# Reading a nanobody's interface with a heme-binding protein

Our target is a heme-binding protein from Actinomycetes: MTQQQPFTVIRIYPDFELRHYPKYVLVQAAIESNFATGANLGFRPLFRFITGDNATSTKYSMTAPVIQEEKGATSQVVSFVLPDGVDEATVPLPRDGTVTITRVAPHEAAVQAFSGGWKEKRVRERASRLLIAVRREGLSPRGTPYFARFDPPWKPGFLKHNEVLVRLDSTE

Our starting binder is a nanobody of 116 residues: QVQLVESGGGLVQPGGRLRLSCAASGFDFSSALMQWYRQSPGTERELVAAIISYIDYTDYGDSVKGRFTISRDNAKTTVYLEMNSLKPEDTATYYCSAFTPRDDYWGRGTQVTVSS

A model of the two together, with the target as the first chain:
């Protein structure tokens, strides 16, 4: 069974779930593609890293979800989340120049589950709806929405379990 | 020089059993995601089962869960598909596939026919 990124549920709102995410480490691939194809193109460089294509030949378990952020119309960042309990200080440098390691501090996020395709128009609509819902509840988004895929591209039902997320400002 | 050679297909009656094998060579088996796909005439190719060689990870298509079992022998660089309680809708060409750090590779396929 694939390990999932840990979180705790703080509160359930009508249109989203408020969660706390403890700190985590991302392996990120910068991909020149549209949003719909980004996950497929990003998957191999990230798979290469977790199977030992790094400075110490270290292998990591595959986890869920795979995270995707749009950085521009043709620019995507796709990320694997390293398993819970990985010592951040021991994470090796990647060999692939398109791959980077990012350490993420604990944060809150608003999260909405959805299913269906990842066409650009639908993705933007999901992101906009989440931002509107978050602001309606008096919460402050930090940055732009991002997306999580819980099924790998080769699994039947690949599009069944997805989430759109936005990080929130601390109250301070 | 990558080779994936499927074997073990054939004709079997409903409720029967088959064991497919996929002998792999020419790549690092320990860093591969090995998969079985199938395709019937007029349909899209679909995932049947997947296994990662360096951790205990397996996954199955919904239509075969509980009936099929994927396994591997790392010393022989071979992946197996144990098919039990076979049904006519399992009739298809079954393909072995390797998703590796370098590329995707496919076997030629082996035919499985489930018929009275």
């Amino acid at each position: 069974m694939t390990q999932q990124q840990p979180f705790t549920v703080i509160r359930i709102y009508p249109d989203f779930e408020l969660r706390h995410y403890p700190k985590y480490v991302l392996v990120q691939a910068a991909i020149e593609s549209n949003f719909a194809t980004g996950a497929n193109l990003g998957f191999r460089p990230l798979f290469r890293f977790i199977t030992g294509d790094n400075a110490t030949s270290t292998k990591y378990s595959m986890t869920a979800p795979v995270i995707q952020e749009e950085k521009g119309a043709t620019s995507q960042v796709v990320s694997f989340v390293l398993p819970d309990g990985v010592d951040e200080a021991t994470v090796p440098l990647p060999r692939d120049g398109t791959v980077t390691i990012t350490r993420v501090a604990p944060h809150e996020a608003a999260v909405q589950a959805f299913s269906g395709g990842w066409k650009e128009k639908r993705v933007r609509e999901r992101a906009s709806r989440l931002l509107i819902a978050v602001r309606r509840e008096g919460l402050s988004p930090r940055g732009t929405p991002y997306f999580a895929r819980f099924d790998p591209p080769w699994k039947p039902g690949f599009l069944k379990h997805n989430e759109v997320l936005v990080r929130l400002d601390s109250t301070e | 020089q990558v080779q994936l050679v499927e074997s073990g297909g054939g004709l079997v009656q409903p409720g029967g059993r088959l064991r497919l094998s996929c002998a792999a060579s020419g790549f690092d088996f320990s860093s591969a995601l090995m998969q079985w796909y199938r395709q019937s005439p007029g349909t899209e190719r679909e995932l049947v089962a997947a296994i990662i060689s360096y951790i205990d990870y397996t996954d199955y298509g919904d239509s075969v869960k509980g009936r099929f079992t994927i396994s591997r022998d790392n010393a022989k660089t071979t992946v197996y598909l144990e098919m039990n309680s076979l049904k006519p809708e399992d009739t298809a060409t079954y393909y072995c596939s390797a998703f590796t750090p370098r590329d995707d590779y496919w076997g030629r396929g082996t035919q499985v026919t489930v018929s009275s």

The site combines a helical stretch of the target, from Phe43 to Thr51, with loops at Lys59 to Met62, at Pro152 to Pro156, and at the N-terminus. Nanobody numbering simply runs along the chain. Every structure and binding effect I describe is computed, not measured. Each mutant is made from the best design so far and compared with it.

## Along the helix and its neighbouring loop

We begin in CDR3 with D103E, where the aspartate only grazes the target's Arg44. The way I see it, D103E is a non-event for predicted binding. The longer glutamate also just grazes Arg44, and we keep the starting design.

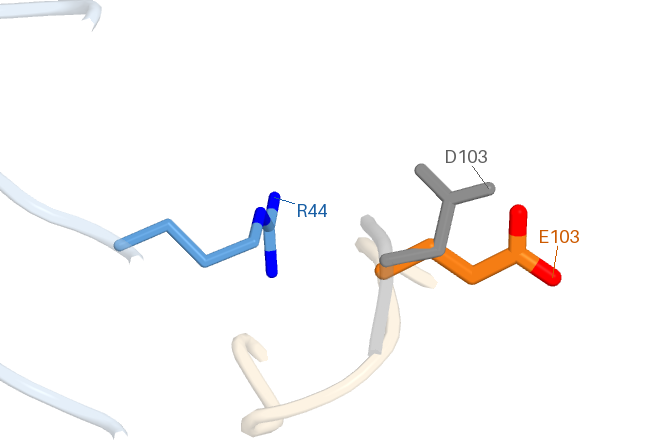
D103E beside the target's Arg44, with the old side chain in gray, the new one in orange and the target in blue. These views use one predicted model apiece and draw its polar contacts as dashes; only those that persist from model to model count as bonds in the text.

Next comes S31T+P101Q. The binder's Ser31, in CDR1, brushes the target's Phe47, Thr51 and Lys59, while its Pro101, in CDR3, rests on the target's Arg48 and makes a backbone hydrogen bond to it. In the model, the pair seems to help, so both changes go forward. The threonine sits against the target's Thr51, and the glutamine hydrogen-bonds to Thr51 while preserving the Arg48 contacts. A closer hold on the helix probably explains the gain, but I cannot divide the credit.

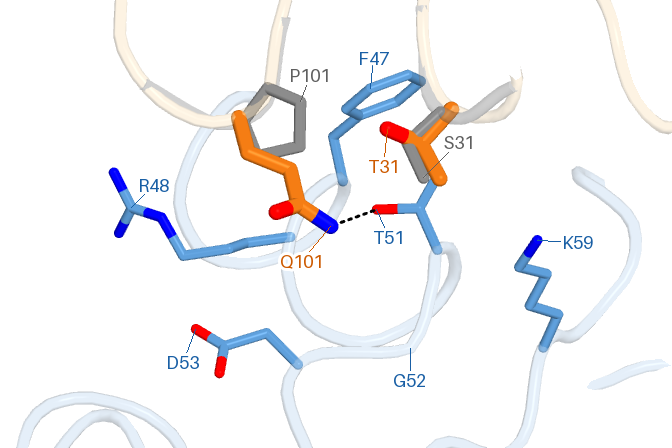
S31T+P101Q with the target's Phe47, Arg48, Thr51 and Lys59.

I55Q replaces a CDR2 isoleucine that leans on the target's Ser61. Against the best design so far, this mutant wins on predicted affinity, and we keep it. Glutamine retains that contact and adds a hydrogen bond to the backbone of the target's Met62. An amide likely suits this loop because it can pair with backbone groups, which isoleucine's side chain cannot.

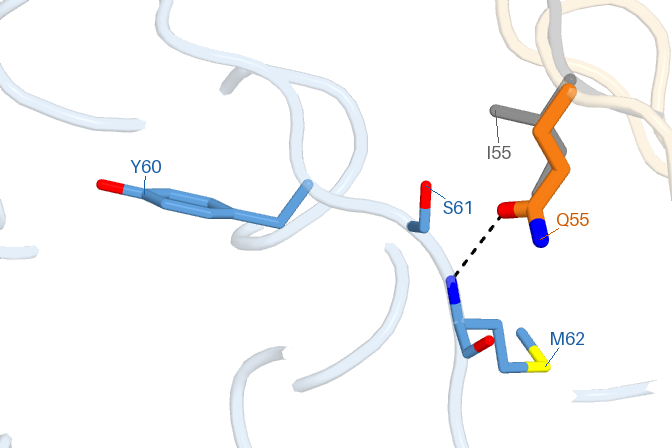
I55Q with the target's Tyr60, Ser61 and Met62.

F99M alters a CDR3 ring lying against the target's Phe43, Arg44 and Phe47. The computed verdict is reduced binding, so phenylalanine stays. Of those partners, methionine holds only Phe43, suggesting that in these surroundings a broad ring covers the helix better than a slender chain.

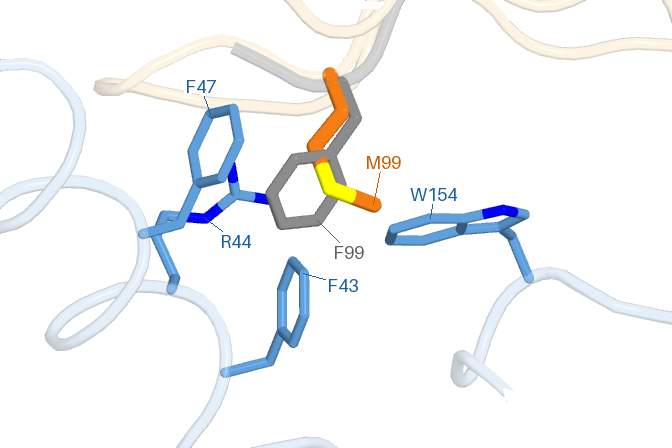
F99M with the target's Phe43, Arg44, Phe47 and Trp154.

## Around the rim

In S30R+Y57R, the CDR1 serine skims the target's Lys59, and the CDR2 tyrosine rests on its Thr2. These changes leave us a weaker binder in the prediction, and we drop them. The binder's Arg30 finds no lasting partner, its Arg57 touches and hydrogen-bonds to Thr2, and its Ala50 meets the target's Trp154. Those contacts do not explain the loss.

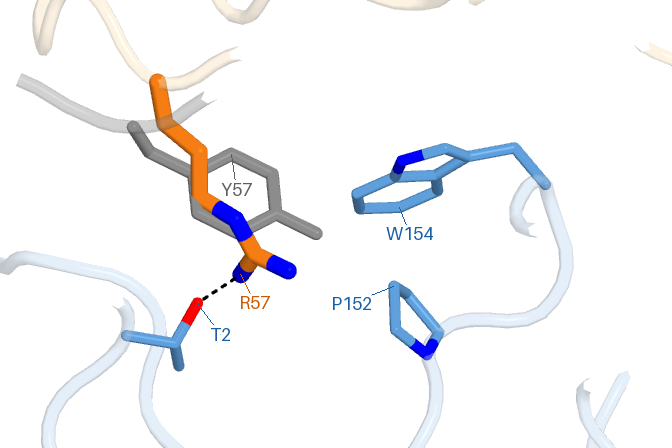
Y57R with the target's Thr2, Pro152 and Trp154.

Here we examine Y54P. This CDR2 tyrosine lies against the target's Thr51 and Lys59 and hydrogen-bonds to the backbone of its Tyr60. Modelled binding is diminished, so we set the change aside. Proline scarcely reaches Tyr60, and the binder's Thr31 comes off Thr51. The binder's Gln55 also trades its earlier contacts for a hydrogen bond to the target's Ser61. I suspect that removing the ring and constraining the backbone unsettles the neighbours.

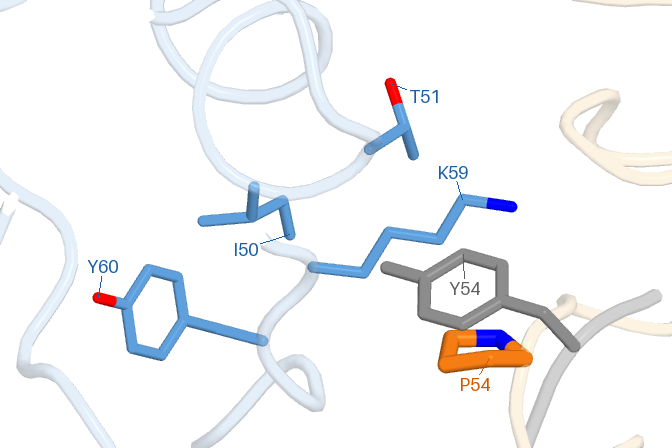
Y54P with the target's Ile50, Thr51, Lys59 and Tyr60.

## The helix face and the tryptophan loop

Now take A32E+T100R. The CDR1 alanine lightly touches the target's Phe47, and the CDR3 threonine makes a backbone hydrogen bond to its Arg44. As I see it, this is a large loss for predicted binding, and we keep neither change. The model cannot place the mutant reliably, so there are no new contacts to read. Longer, charged side chains may fit poorly beside the helix, but either change could be responsible.

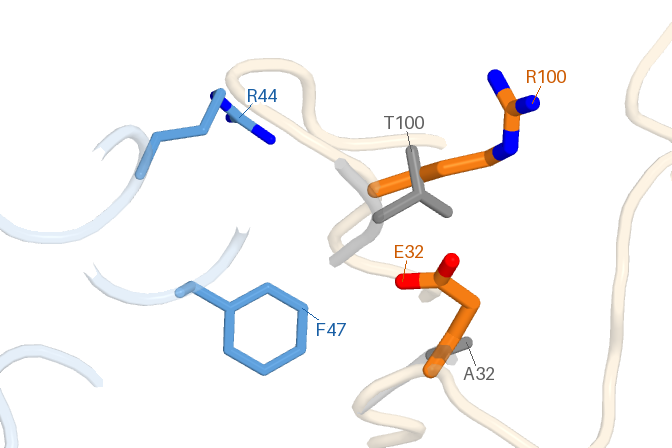
A32E+T100R laid onto the earlier design's pose, with the target's Arg44 and Phe47.

D59I replaces a CDR2 aspartate that touches the target's Lys155 and forms a salt bridge with it. The change seems to hurt predicted binding, so aspartate stays. Isoleucine settles on the target's Pro152 instead, and nearby binder residues pick up contacts with the target's Met1, Ser61 and Met62. Apparently these do not repay the lost charge pair.

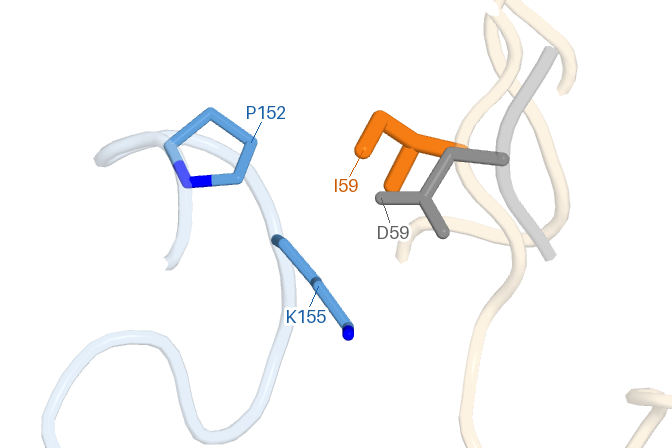
D59I with the target's Pro152 and Lys155.

L33I reshapes a CDR1 leucine that contacts the target's Phe47 and Trp154. Against the best design so far, it roughly ties on predicted affinity and is not adopted. Isoleucine meets both rings too, which probably explains the tie, although the binder's Tyr54 slips off the target's Lys59.

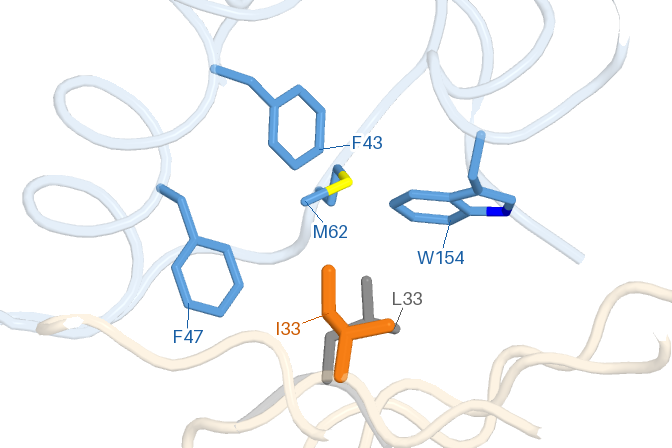
L33I with the target's Phe43, Phe47, Met62 and Trp154.

T100D returns to the threonine with the backbone hydrogen bond to the target's Arg44. The computed verdict is sharply reduced binding, so threonine stays. No dependable arrangement of the complex emerges. Aspartate near an arginine sounds attractive, but both mutants with a charge here fare badly, so perhaps threonine helps CDR3 hold its shape.

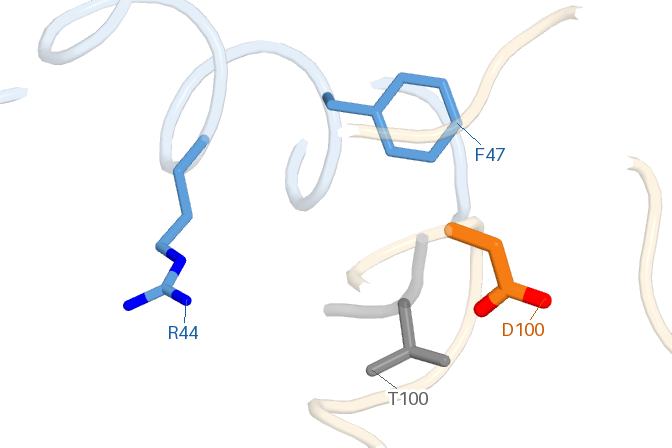
T100D with the target's Arg44 and Phe47.

F99W enlarges the ring that covers the target's Phe43, Arg44 and Phe47. It leaves a binder predicted to be much weaker, and we discard it. Tryptophan keeps only Phe43, and the binder's Asp59 no longer presses against the target's Lys155. Being aromatic is evidently not enough, and the larger ring may not fit.

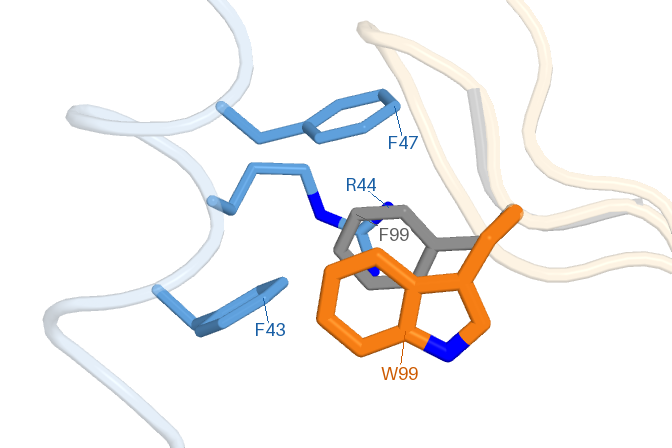
F99W with the target's Phe43, Arg44 and Phe47.

Here we examine L33I+Y54F+F99M. On the target, the leucine touches Phe47 and Trp154, the tyrosine engages Thr51, Lys59 and the Tyr60 backbone, and the phenylalanine covers Phe43, Arg44 and Phe47. Modelled binding is enhanced, and all three changes go forward.

The binder's Ile33 adds the target's Met62. Its Phe54 gives up Lys59 and the hydrogen bond, lying on the target's Phe47 and Thr51, and its Met99 reaches the target's Phe43, Pro153 and Trp154. The binder's Ala50 and Tyr57 also gain the target's Trp154 and Met1, respectively. Remember that L33I alone ties and F99M alone loses. Perhaps Phe54 takes over the coverage of Phe47 that methionine surrenders, but without Y54F on its own, I cannot assign the credit.

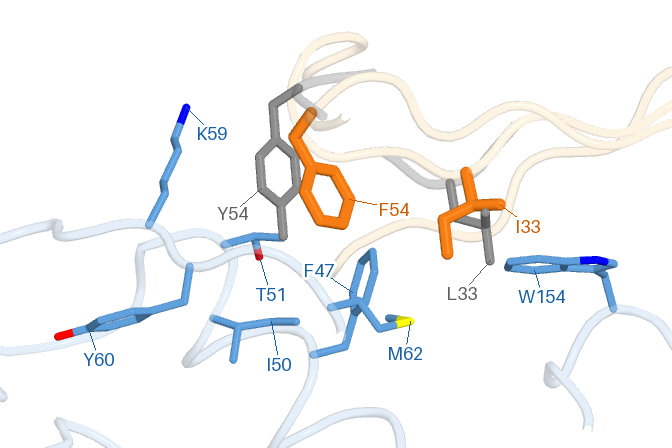
L33I+Y54F with the target's Phe47, Thr51, Tyr60, Met62 and Trp154.

D59K reverses the charge of the aspartate, which now touches and hydrogen-bonds to the target's Trp154 as well as pairing with its Lys155. To my eye, this is a large loss for predicted binding, so we keep aspartate. Lysine pairs with the target's Asp151 and touches its Pro152. Elsewhere, the binder's Asp62 pairs with the target's Lys160, while framework Leu47 loses the target's Trp154. New salt bridges do not rescue the mutant, and together with D59I, this suggests that the pairing with Lys155 matters specifically.

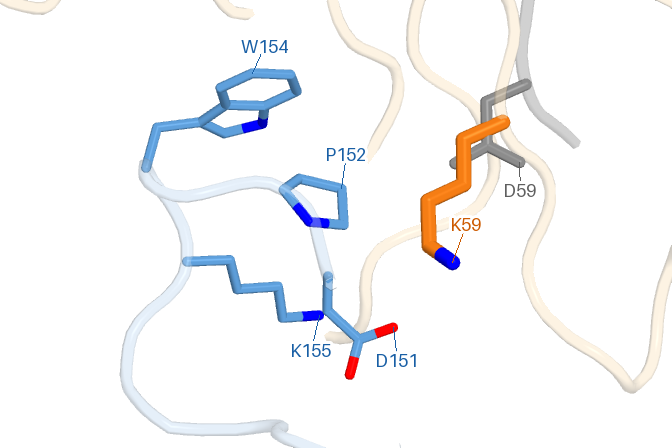
D59K with the target's Asp151, Pro152, Trp154 and Lys155.

## Where CDR2 meets helix and loops

F54W enlarges the ring resting on the target's Phe47 and Thr51. The change seems to help predicted binding, and we carry it forward. Tryptophan keeps both partners, reaches the target's Lys59 and hydrogen-bonds to its Tyr60 backbone, although the binder's Gln101 loses a hydrogen bond to the Thr51 backbone. The indole probably suits this spot because it offers both a broad surface and a hydrogen-bond donor.

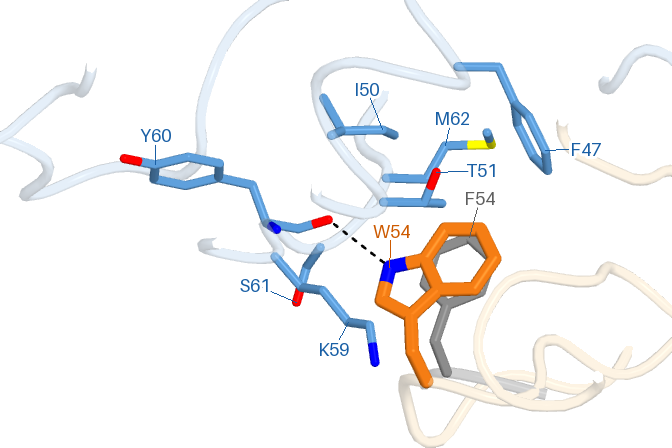
F54W with the target's Phe47, Thr51, Lys59 and Tyr60.

Now consider W54Y+Q55S+M99Q. On the target, the tryptophan spans Phe47, Thr51, Lys59 and Tyr60, the glutamine holds Ser61 and the Met62 backbone, and the methionine touches Phe43 and Pro153. Against the best design so far, this mutant loses heavily on predicted affinity and is dropped. Its position on the target is uncertain. Smaller CDR2 side chains and an amide in a nonpolar spot could each contribute.

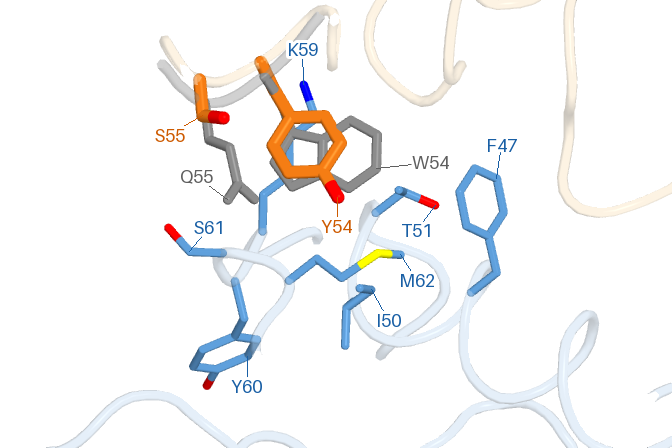
W54Y+Q55S laid onto the earlier design's pose, with the target's Phe47, Thr51, Tyr60, Ser61 and Met62.

I52V trims a CDR2 isoleucine that sits against the target's Trp154. The computed verdict is reduced binding, so isoleucine stays. Valine hardly reaches that ring, which likely outweighs a new contact between the binder's Trp54 and the target's Met62.

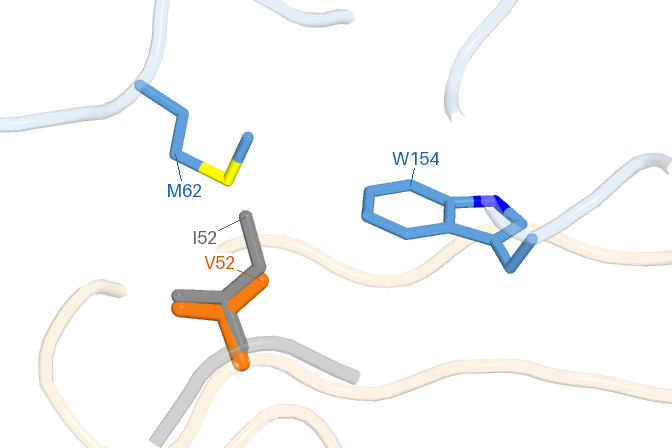
I52V with the target's Met62 and Trp154.

W54Y+Q55I+M99F restores three starting residues. It replaces the tryptophan bridging the target's helix and Tyr60 loop, the glutamine on its Ser61 and Met62, and the methionine on its Phe43 and Pro153. This leaves a binder expected to be far weaker, and we set it aside. The model offers no trustworthy placement, so contacts cannot explain the drop. These residues do form an interface in the starting design, so their value probably depends on their neighbours.

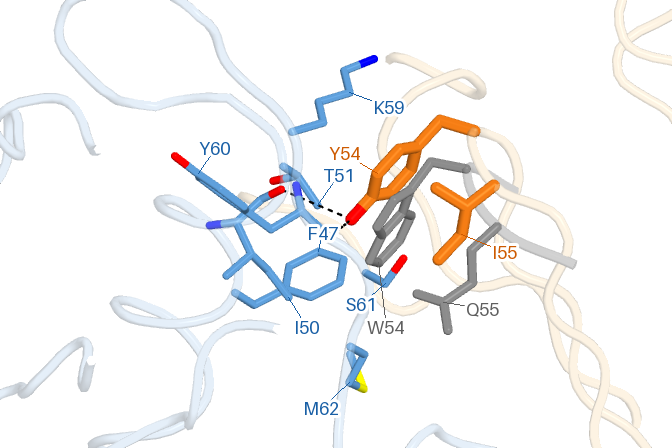
W54Y+Q55I with the target's Phe47, Thr51, Tyr60, Ser61 and Met62.

## The whole interface

The best design overall carries S31T+L33I+Y54W+I55Q+F99M+P101Q. It is predicted to bind far better than the start, with a confidently modelled interface: QVQLVESGGGLVQPGGRLRLSCAASGFDFSTAIMQWYRQSPGTERELVAAIISWQDYTDYGDSVKGRFTISRDNAKTTVYLEMNSLKPEDTATYYCSAMTQRDDYWGRGTQVTVSS

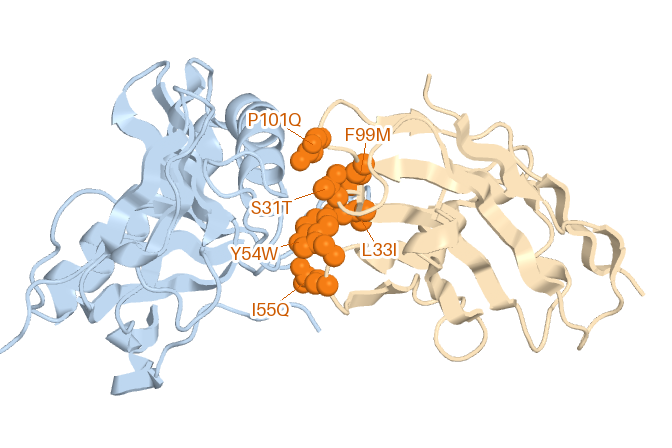
The final complex, with the target in pale blue, the binder in pale orange and side chains that differ from the start as orange spheres.

So what does this target want? The predictions favor nonpolar cover for its Phe43, Phe47 and Trp154, supplied by the binder's Ile33, Leu47, Ile52, Trp54 and Met99. That methionine is favored only in the set with Ile33 and phenylalanine or tryptophan at 54.

Around this core, they favor well-placed polar groups. The binder's Trp54 and Gln55 hydrogen-bond to the target's loop backbone, its Thr31 and Gln101 engage the target's Thr51, and its Asp59 pairs with the target's Lys155. Its Thr100 and Asp104 hold the target's Arg44, though no mutant tests Asp104.

On the binder, the predictions argue against a charge at 100, isoleucine or lysine at 59, proline at 54, tryptophan at 99 and shortening position 52 to valine.